The site on 7,8-dihydroneopterin aldolase poses a problem of mixed chemistry. Small and branched nonpolar side chains lie among arginines and glutamates, across strands, loops and a helix. A binder has to cover the greasy surface while leaving each charged group with a partner or with access to water. All structures and binding effects described here are computed predictions, not experimental results.

Target: MTVFVRGLEVAAGIGVYDHEQGRLQRLVIDVTLEMTPAPIERLGDTINYETVAEAARAIVAEGHIGLVETFAERLALAMLKDARVRRCAVRIEKPGALGGEAVPGCELVLAR

Starting minibinder: SAREREKRRLRKEIKEDFENLALFSRQGAAEVGSLIRKGASDEEVAKVASGYLKLESQSIANIAKKLERLAQ

In silico complex, binder last:
């Protein structure tokens, strides 16, 4: 079974360039989780939007991150701490980074 | 002109910076609220909240510098 959150927006200190230091940037985050097959009978038997949002906020709270790839890796590893998660795909976009003409970002997939 | 292009860039960046600061502040409220709901210690709550305020202060200072440059 696949669980997903798409379009999660966070503001973060992100980037390696001098003009990015001390600046907050909007990130748009998509997370897709492949779950170990099991009956889903209760809300606690699955992962929800709040779980993903909390993980992202915890990463933001640790401070400035140089590469969006590092943010994506930390988020995927955080999701994999739940033994029910077999595979985690994270896609992150920085919509404002190139003046609106193009949207840079990364996509990372981690599996057990 | 080069100066006019710089002013247009500064206006766009200042608007975006204010928008992102607002989003970041909402995130901080949500994170602190979650910690309190989960029974986190006062020390942990204060550490996390202070981390958010430090980043906000840096963002505010950055916006202020852009405003000064815009007004020159």
């Amino acid at each position: 079974m696949t669980v997903f959150v798409r379009g999660l927006e966070v503001a973060a200190g992100i980037g390696v360039y001098d003009h990015e230091q001390g600046r907050l940037q909007r990130l748009v985050i998509d997370v897709t989780l492949e779950m170990t097959p099991a009956p889903i009978e209760r809300l606690g038997d699955t992962i929800n939007y709040e779980t993903v949002a909390e993980a992202a906020r915890a990463i933001v709270a640790e401070g400035h991150i140089g590469l969006v790839e590092t943010f994506a890796e930390r988020l995927a590893l955080a999701m994999l701490k739940d033994a029910r998660v077999r595979r985690c795909a994270v896609r992150i976009e920085k919509p404002g980074a190139l003046g609106g003409e193009a949207v840079p970002g990364c996509e990372l997939v981690l599996a057990r | 002109s080069a100066r006019e292009r710089e002013k247009r860039r500064l206006r766009k960046e200042i608007k975006e910076d204010f928008e992102n600061l607002a989003l970041f502040s909402r995130q901080g409220a949500a994170e602190v609220g979650s910690l309190i709901r989960k029974g986190a210690s006062d020390e942990e709550v204060a550490k996390v909240a202070s981390g958010y305020l430090k980043l906000e202060s840096q963002s505010i200072a950055n916006i202020a510098k852009k405003l000064e440059r815009l007004a020159q």

The 72-residue binder meets the site with two helices. On the first, Leu23, Phe24 and Gln27 gather around the target's Ala11, while Glu16 and Asp17 pair with its Arg23 and Glu31 pairs with its Arg57. On the second, Tyr52 rests against the target's helix and Ser59 against its Leu24. This design is the first running best.

## Variant 1: N20Y and S59F

N20Y with S59F is predicted to be a large regression from the running best. On the binder's first helix, Asn20 hydrogen-bonds to the backbone of target Leu24 and lies along Leu24, Gln25 and Arg26. Tyrosine keeps only the Arg26 contact. Phe59 reaches target Arg23 as well as Leu24, but binder Glu16 loses its salt bridge to that arginine. Two rings may be too bulky here, though their effects cannot be separated.

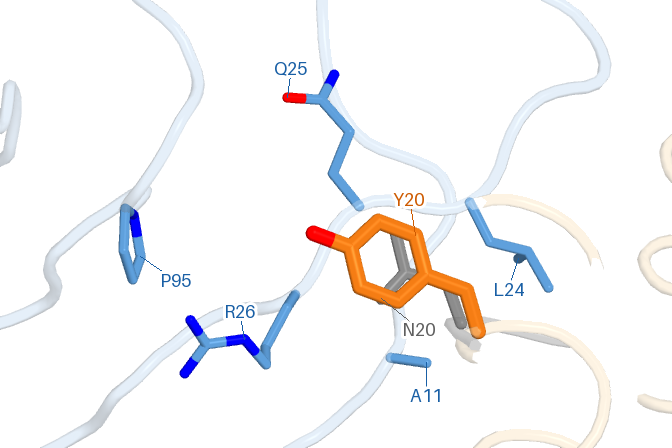
N20Y, with the old side chain in gray, the new one in orange, and target residues including Leu24, Gln25 and Arg26 in blue. These views use one predicted model apiece and draw its polar contacts as dashes; a bond that most other predictions lack is treated as absent in the text.

## Variant 2: L23A and F24M

Put simply, L23A with F24M is expected to make the binder stick more tightly. Ala23 gives up leucine's packing on target Glu9 and Val10 and only grazes Ala11. Met24 keeps phenylalanine's contacts with target Ala11, Leu24 and Val60 and adds Ala12. A flexible chain may fit this nonpolar patch better than a rigid ring, but the gain belongs to the pair. Both are carried forward.

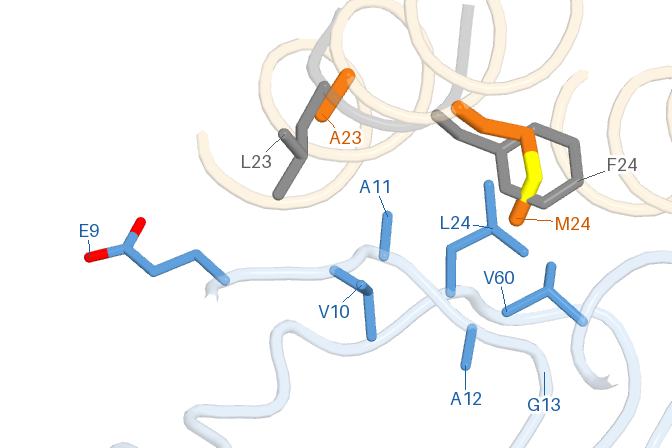
F24M and L23A, with target Glu9, Val10, Ala11, Ala12, Leu24 and Val60.

## Variant 3: Y52A and S59D

As for Y52A with S59D, the binder ends up with much worse predicted binding. No reliable bound arrangement emerges, so the new contacts are unknown. Alanine cannot reproduce Tyr52's hydrogen bond to the backbone of target Arg57 or its cover of Val60 and Ala61. Aspartate brings a charge to a position facing target Leu24. Either could be costly.

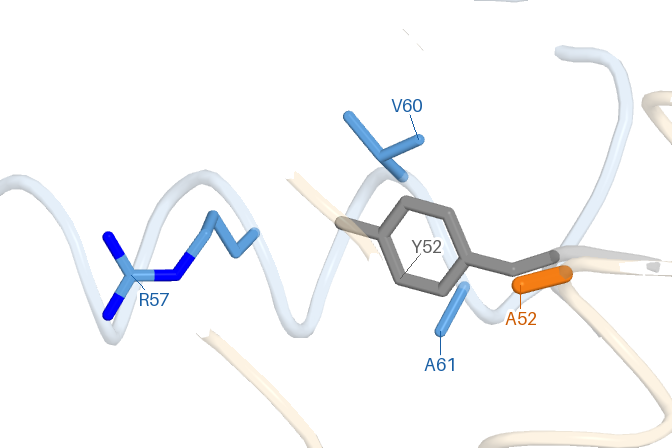
Y52A laid onto the earlier design's pose, with target Arg57, Val60 and Ala61.

## Variant 4: G51D

Swapped into the running best, G51D impairs modelled binding. Glycine and aspartate at this second-helix position both just brush target Ala61, so the new carboxylate finds no partner. Binder Met24 also loses target Ala12, and Tyr52 loses Val60. The added side chain may disturb the nonpolar packing around it.

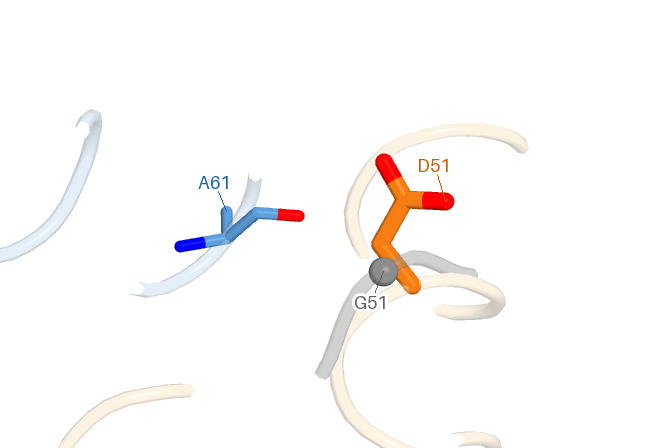
G51D beside target Ala61.

## Variant 5: G51T and S59E

The G51T and S59E variant's predicted binding falls far short of the running best. Thr51 makes no lasting target contact. Glu59 trades serine's contact with target Leu24 for a salt bridge to Arg23, and the binder shifts. Its Glu16 switches from target Arg23 to Arg26, and its Asp17 stops packing against Arg23. New salt bridges need not be a net gain when existing contacts are displaced.

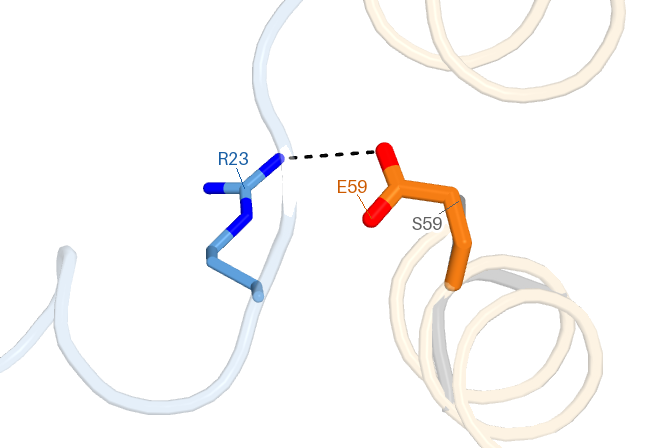
S59E and target Arg23, with the old binder laid onto the new pose.

## Variant 6: K12L

The K12L variant is predicted to bind about as strongly as the running best. Lys12, on the first helix, only skims target Gly99, and leucine has no persistent contact. Binder Glu13 also lets go of target Arg23. The lysine seems too peripheral to matter much, and it stays.

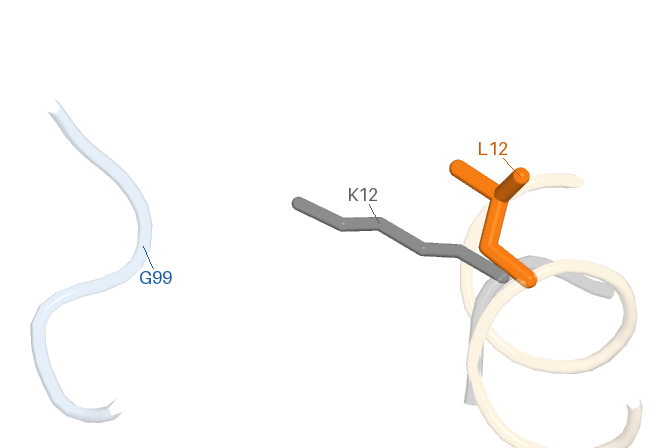
K12L near target Gly99.

## Variant 7: I14L and A23L

I14L with A23L is a predicted improvement on the running best. Restored Leu23 lies across target Val10, Ala11 and Arg26, covering surface that alanine hardly reaches. Binder Glu13 also gains a backbone hydrogen bond with target Arg23. Position 14 has no stable target contact with either residue. Leu23 offers the more direct explanation, although Leu14 could help by favoring the helix. Both are kept.

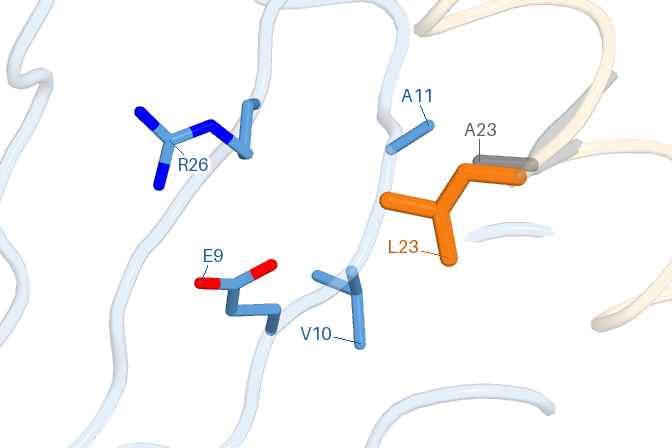
A23L, with target Glu9, Val10, Ala11 and Arg26.

## Variant 8: M24A and G51R

Put simply, M24A with G51R makes the modelled binder stick less tightly. Where Met24 fills the space among target Ala11, Ala12, Leu24 and Val60, alanine scarcely reaches Ala11 and Leu24. Arg51 gains packing against target Ala61, while binder Leu55 loses Gly63. The emptied nonpolar patch is a plausible cause, but the arginine may contribute.

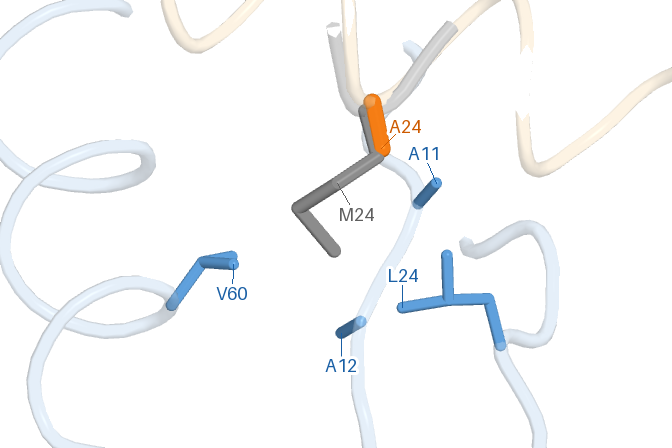
M24A, with target Ala11, Ala12, Leu24 and Val60.

## Variant 9: Q58E

As for Q58E, the binder ends up binding about as well as before in the model. Glutamine and glutamate are similar in size, and both make only glancing contact with target Gly22 from the second helix. This edge position appears to tolerate a charge. Gln58 remains.

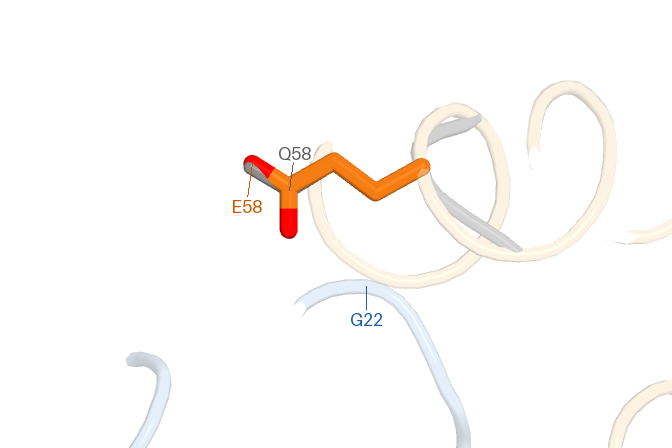
Q58E beside target Gly22.

## Variant 10: L21P and L23I

Swapped into the running best, L21P with L23I severely impairs predicted binding. Isoleucine branches closer to the backbone than leucine, and it loses target Val10 and Arg26 while just touching Ala11. Pro21, like Leu21, is marginal to target Leu24, but proline lacks the amide hydrogen that a helix needs. Binder Asn20 loses target Gln25 and Met24 loses Ala12, which would fit a distorted first helix.

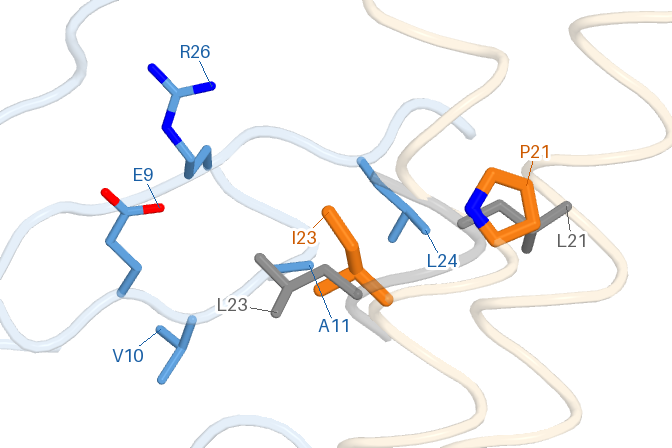
L23I and L21P, with target Glu9, Val10, Ala11, Leu24 and Arg26.

## Variant 11: V48M

The V48M variant's computed binding parallels the running best. Val48, on the second helix, grazes target Ala61, whereas the longer methionine settles against Ala58. Meanwhile binder Met24 loses target Val60, so the gain and loss may cancel. Val48 is retained.

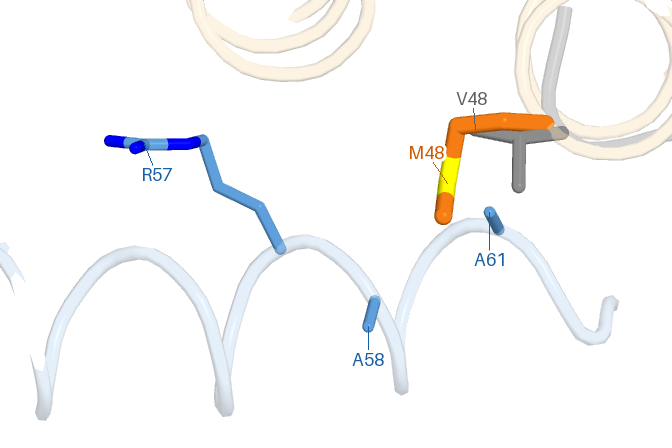
V48M, with target Arg57, Ala58 and Ala61.

## Variant 12: E16D

The E16D variant probably binds about as strongly, according to the prediction. Aspartate is one methylene shorter, and Glu16's salt bridge to target Arg23 dwindles to a faint contact. That bridge seems dispensable, perhaps because binder Asp17 pairs with the same arginine. Glu16 stays.

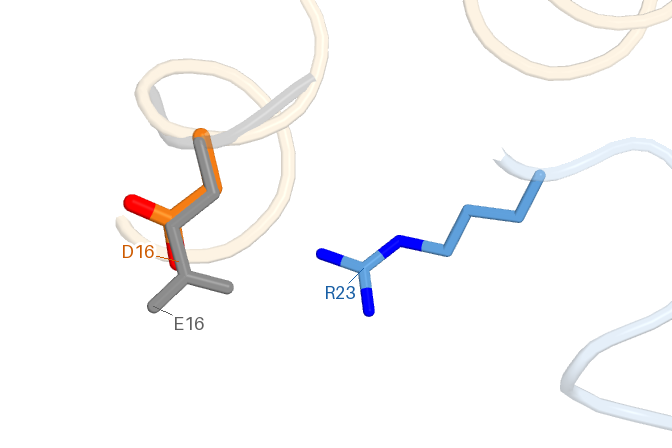
E16D beside target Arg23.

## Variant 13: E16G and L23Q

E16G with L23Q is a large predicted regression from the running best. The model finds no convincing placement for the binder. Glycine removes the bridge to target Arg23 and tends to loosen a helix, while glutamine puts a polar amide where leucine covers target Val10 and Ala11. Given the tolerance of E16D, the lost bridge alone is an unlikely explanation.

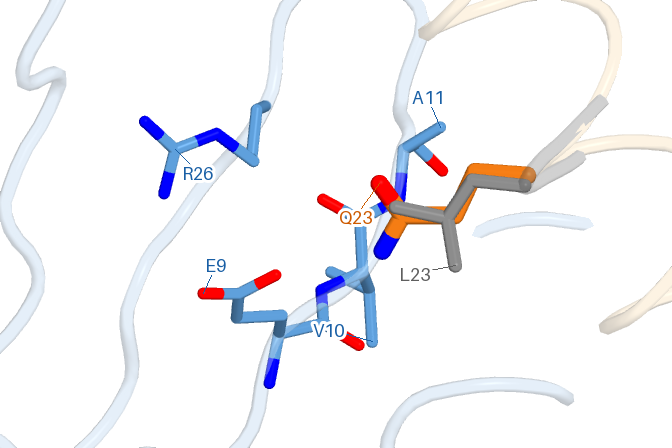
L23Q laid onto the earlier design's pose, with target Glu9, Val10, Ala11 and Arg26.

## Variant 14: E13Q and M24Q

Put simply, E13Q with M24Q is expected to make the binder stick far less tightly. Gln13 gives up the backbone hydrogen bond and most of the contact with target Arg23. Gln24 keeps target Ala11 and Leu24 but loses Ala12 and Val60, and binder Gln27 stops packing against Ala11. Glutamine is about as long as methionine, so its polarity may be the difficulty, though E13Q could share the cost.

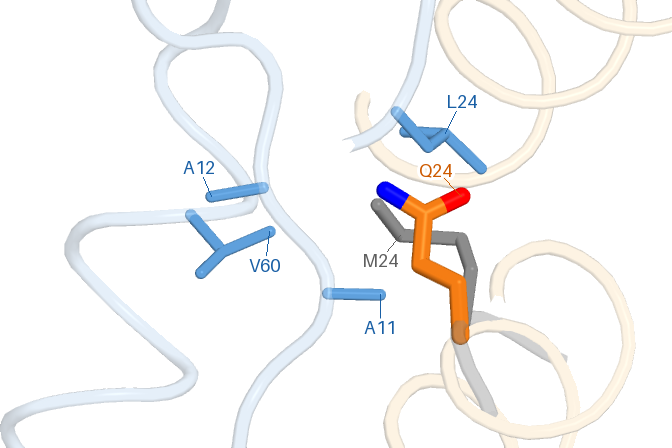
M24Q, with target Ala11, Ala12, Leu24 and Val60.

## Variant 15: A30D and S59E

As for A30D with S59E, predicted binding ends up much worse. Asp30 lies against target Arg57 as alanine does, without forming a salt bridge. Glu59 keeps serine's contact with target Leu24 and adds a hydrogen bond to its backbone, yet binder Glu13 and Glu16 lose their hold on target Arg23. Every Ser59 replacement so far accompanies a large drop, suggesting that larger side chains disrupt the fit at this loop, although none is tested alone.

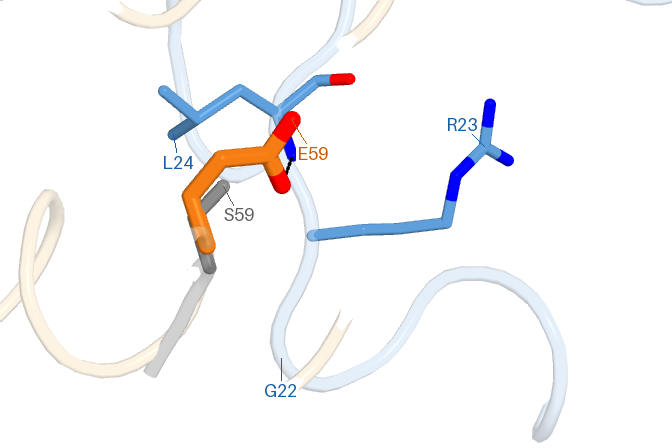
S59E, with target Gly22, Arg23 and Leu24.

## Variant 16: D17F and K66M

Swapped into the running best, D17F with K66M weakens computed binding. Met66 removes a positive charge from near target Arg23, which in principle relieves repulsion. Phe17, however, gives up aspartate's salt bridge and packing with that arginine, and binder Glu13 disengages too. Neither new residue holds a target contact. Lost attraction probably outweighs any relief.

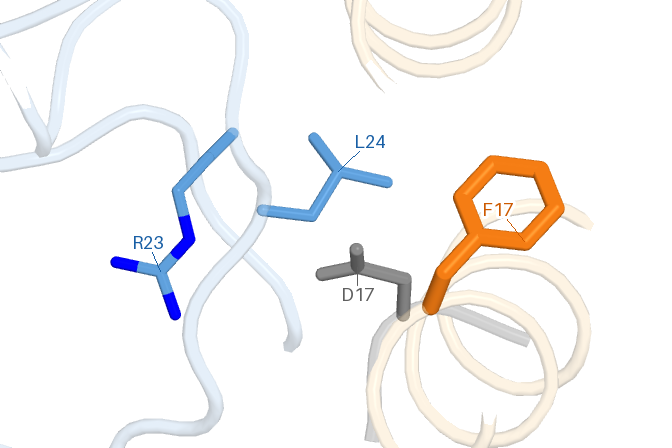
D17F, with target Arg23 and Leu24.

## Variant 17: E31L

The E31L variant's predicted binding outperforms the running best. On the first helix, Glu31 packs against target Arg57 and forms a salt bridge with it. Leucine gives up the bridge but contacts Glu54, Arg57 and Ala58. Charged side chains have nonpolar stems, and covering these may be worth more than an ion pair that competes with water. Removing an acid near target Glu54 could also help. Binder Leu23 gains target Glu9, while Met24 loses Ala12 and Ala30 loses Arg57. The substitution is kept.

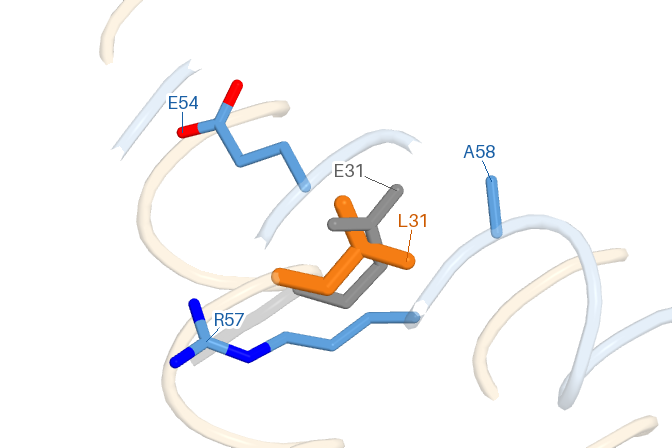
E31L, with target Glu54, Arg57 and Ala58.

## What the target wants

The best design overall carries I14L, F24M and E31L, and is predicted to bind far better than the start, with a confidently modelled interface.

Final minibinder: SAREREKRRLRKELKEDFENLALMSRQGAALVGSLIRKGASDEEVAKVASGYLKLESQSIANIAKKLERLAQ

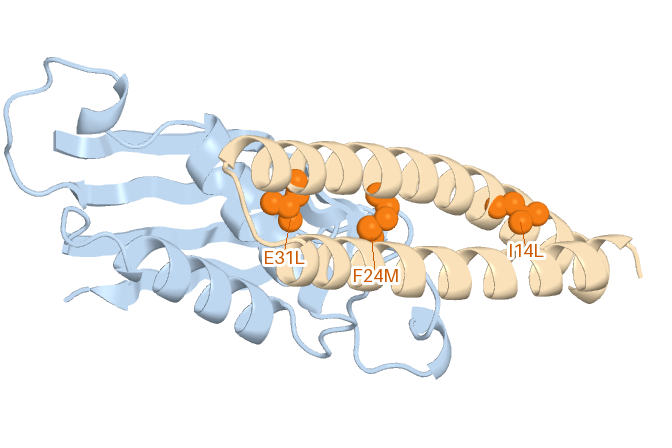
The final complex, with the target in pale blue, the binder in pale orange and side chains that differ from the start as orange spheres.

The predictions favor a nonpolar face on the binder's first helix: leucine at 23 over target Val10 and Ala11, methionine at 24 among Ala11, Leu24 and Val60, and leucine at 31 against Glu54, Arg57 and Ala58. Only the last of these gains is isolated by a single substitution.

Polar groups frame that face. Binder Asn20 and Gln27 hydrogen-bond to the target's backbone, Glu13 and Asp17 engage its Arg23, and Ser34 and Lys38 meet its Glu54. On the second helix, the favored designs keep Tyr52 over target Val60 and Ala61, with small residues at 51 and 59. Binder positions 12, 16, 48 and 58 each tolerate the single substitution tried.

The predictions argue against aspartate at binder position 51. Less certainly, because the evidence comes from paired substitutions, they disfavor bulky or acidic residues at 59, polar residues at 23 or 24, truncating Met24 or Tyr52, aromatic rings at 17 or 20, and proline or glycine within the first helix.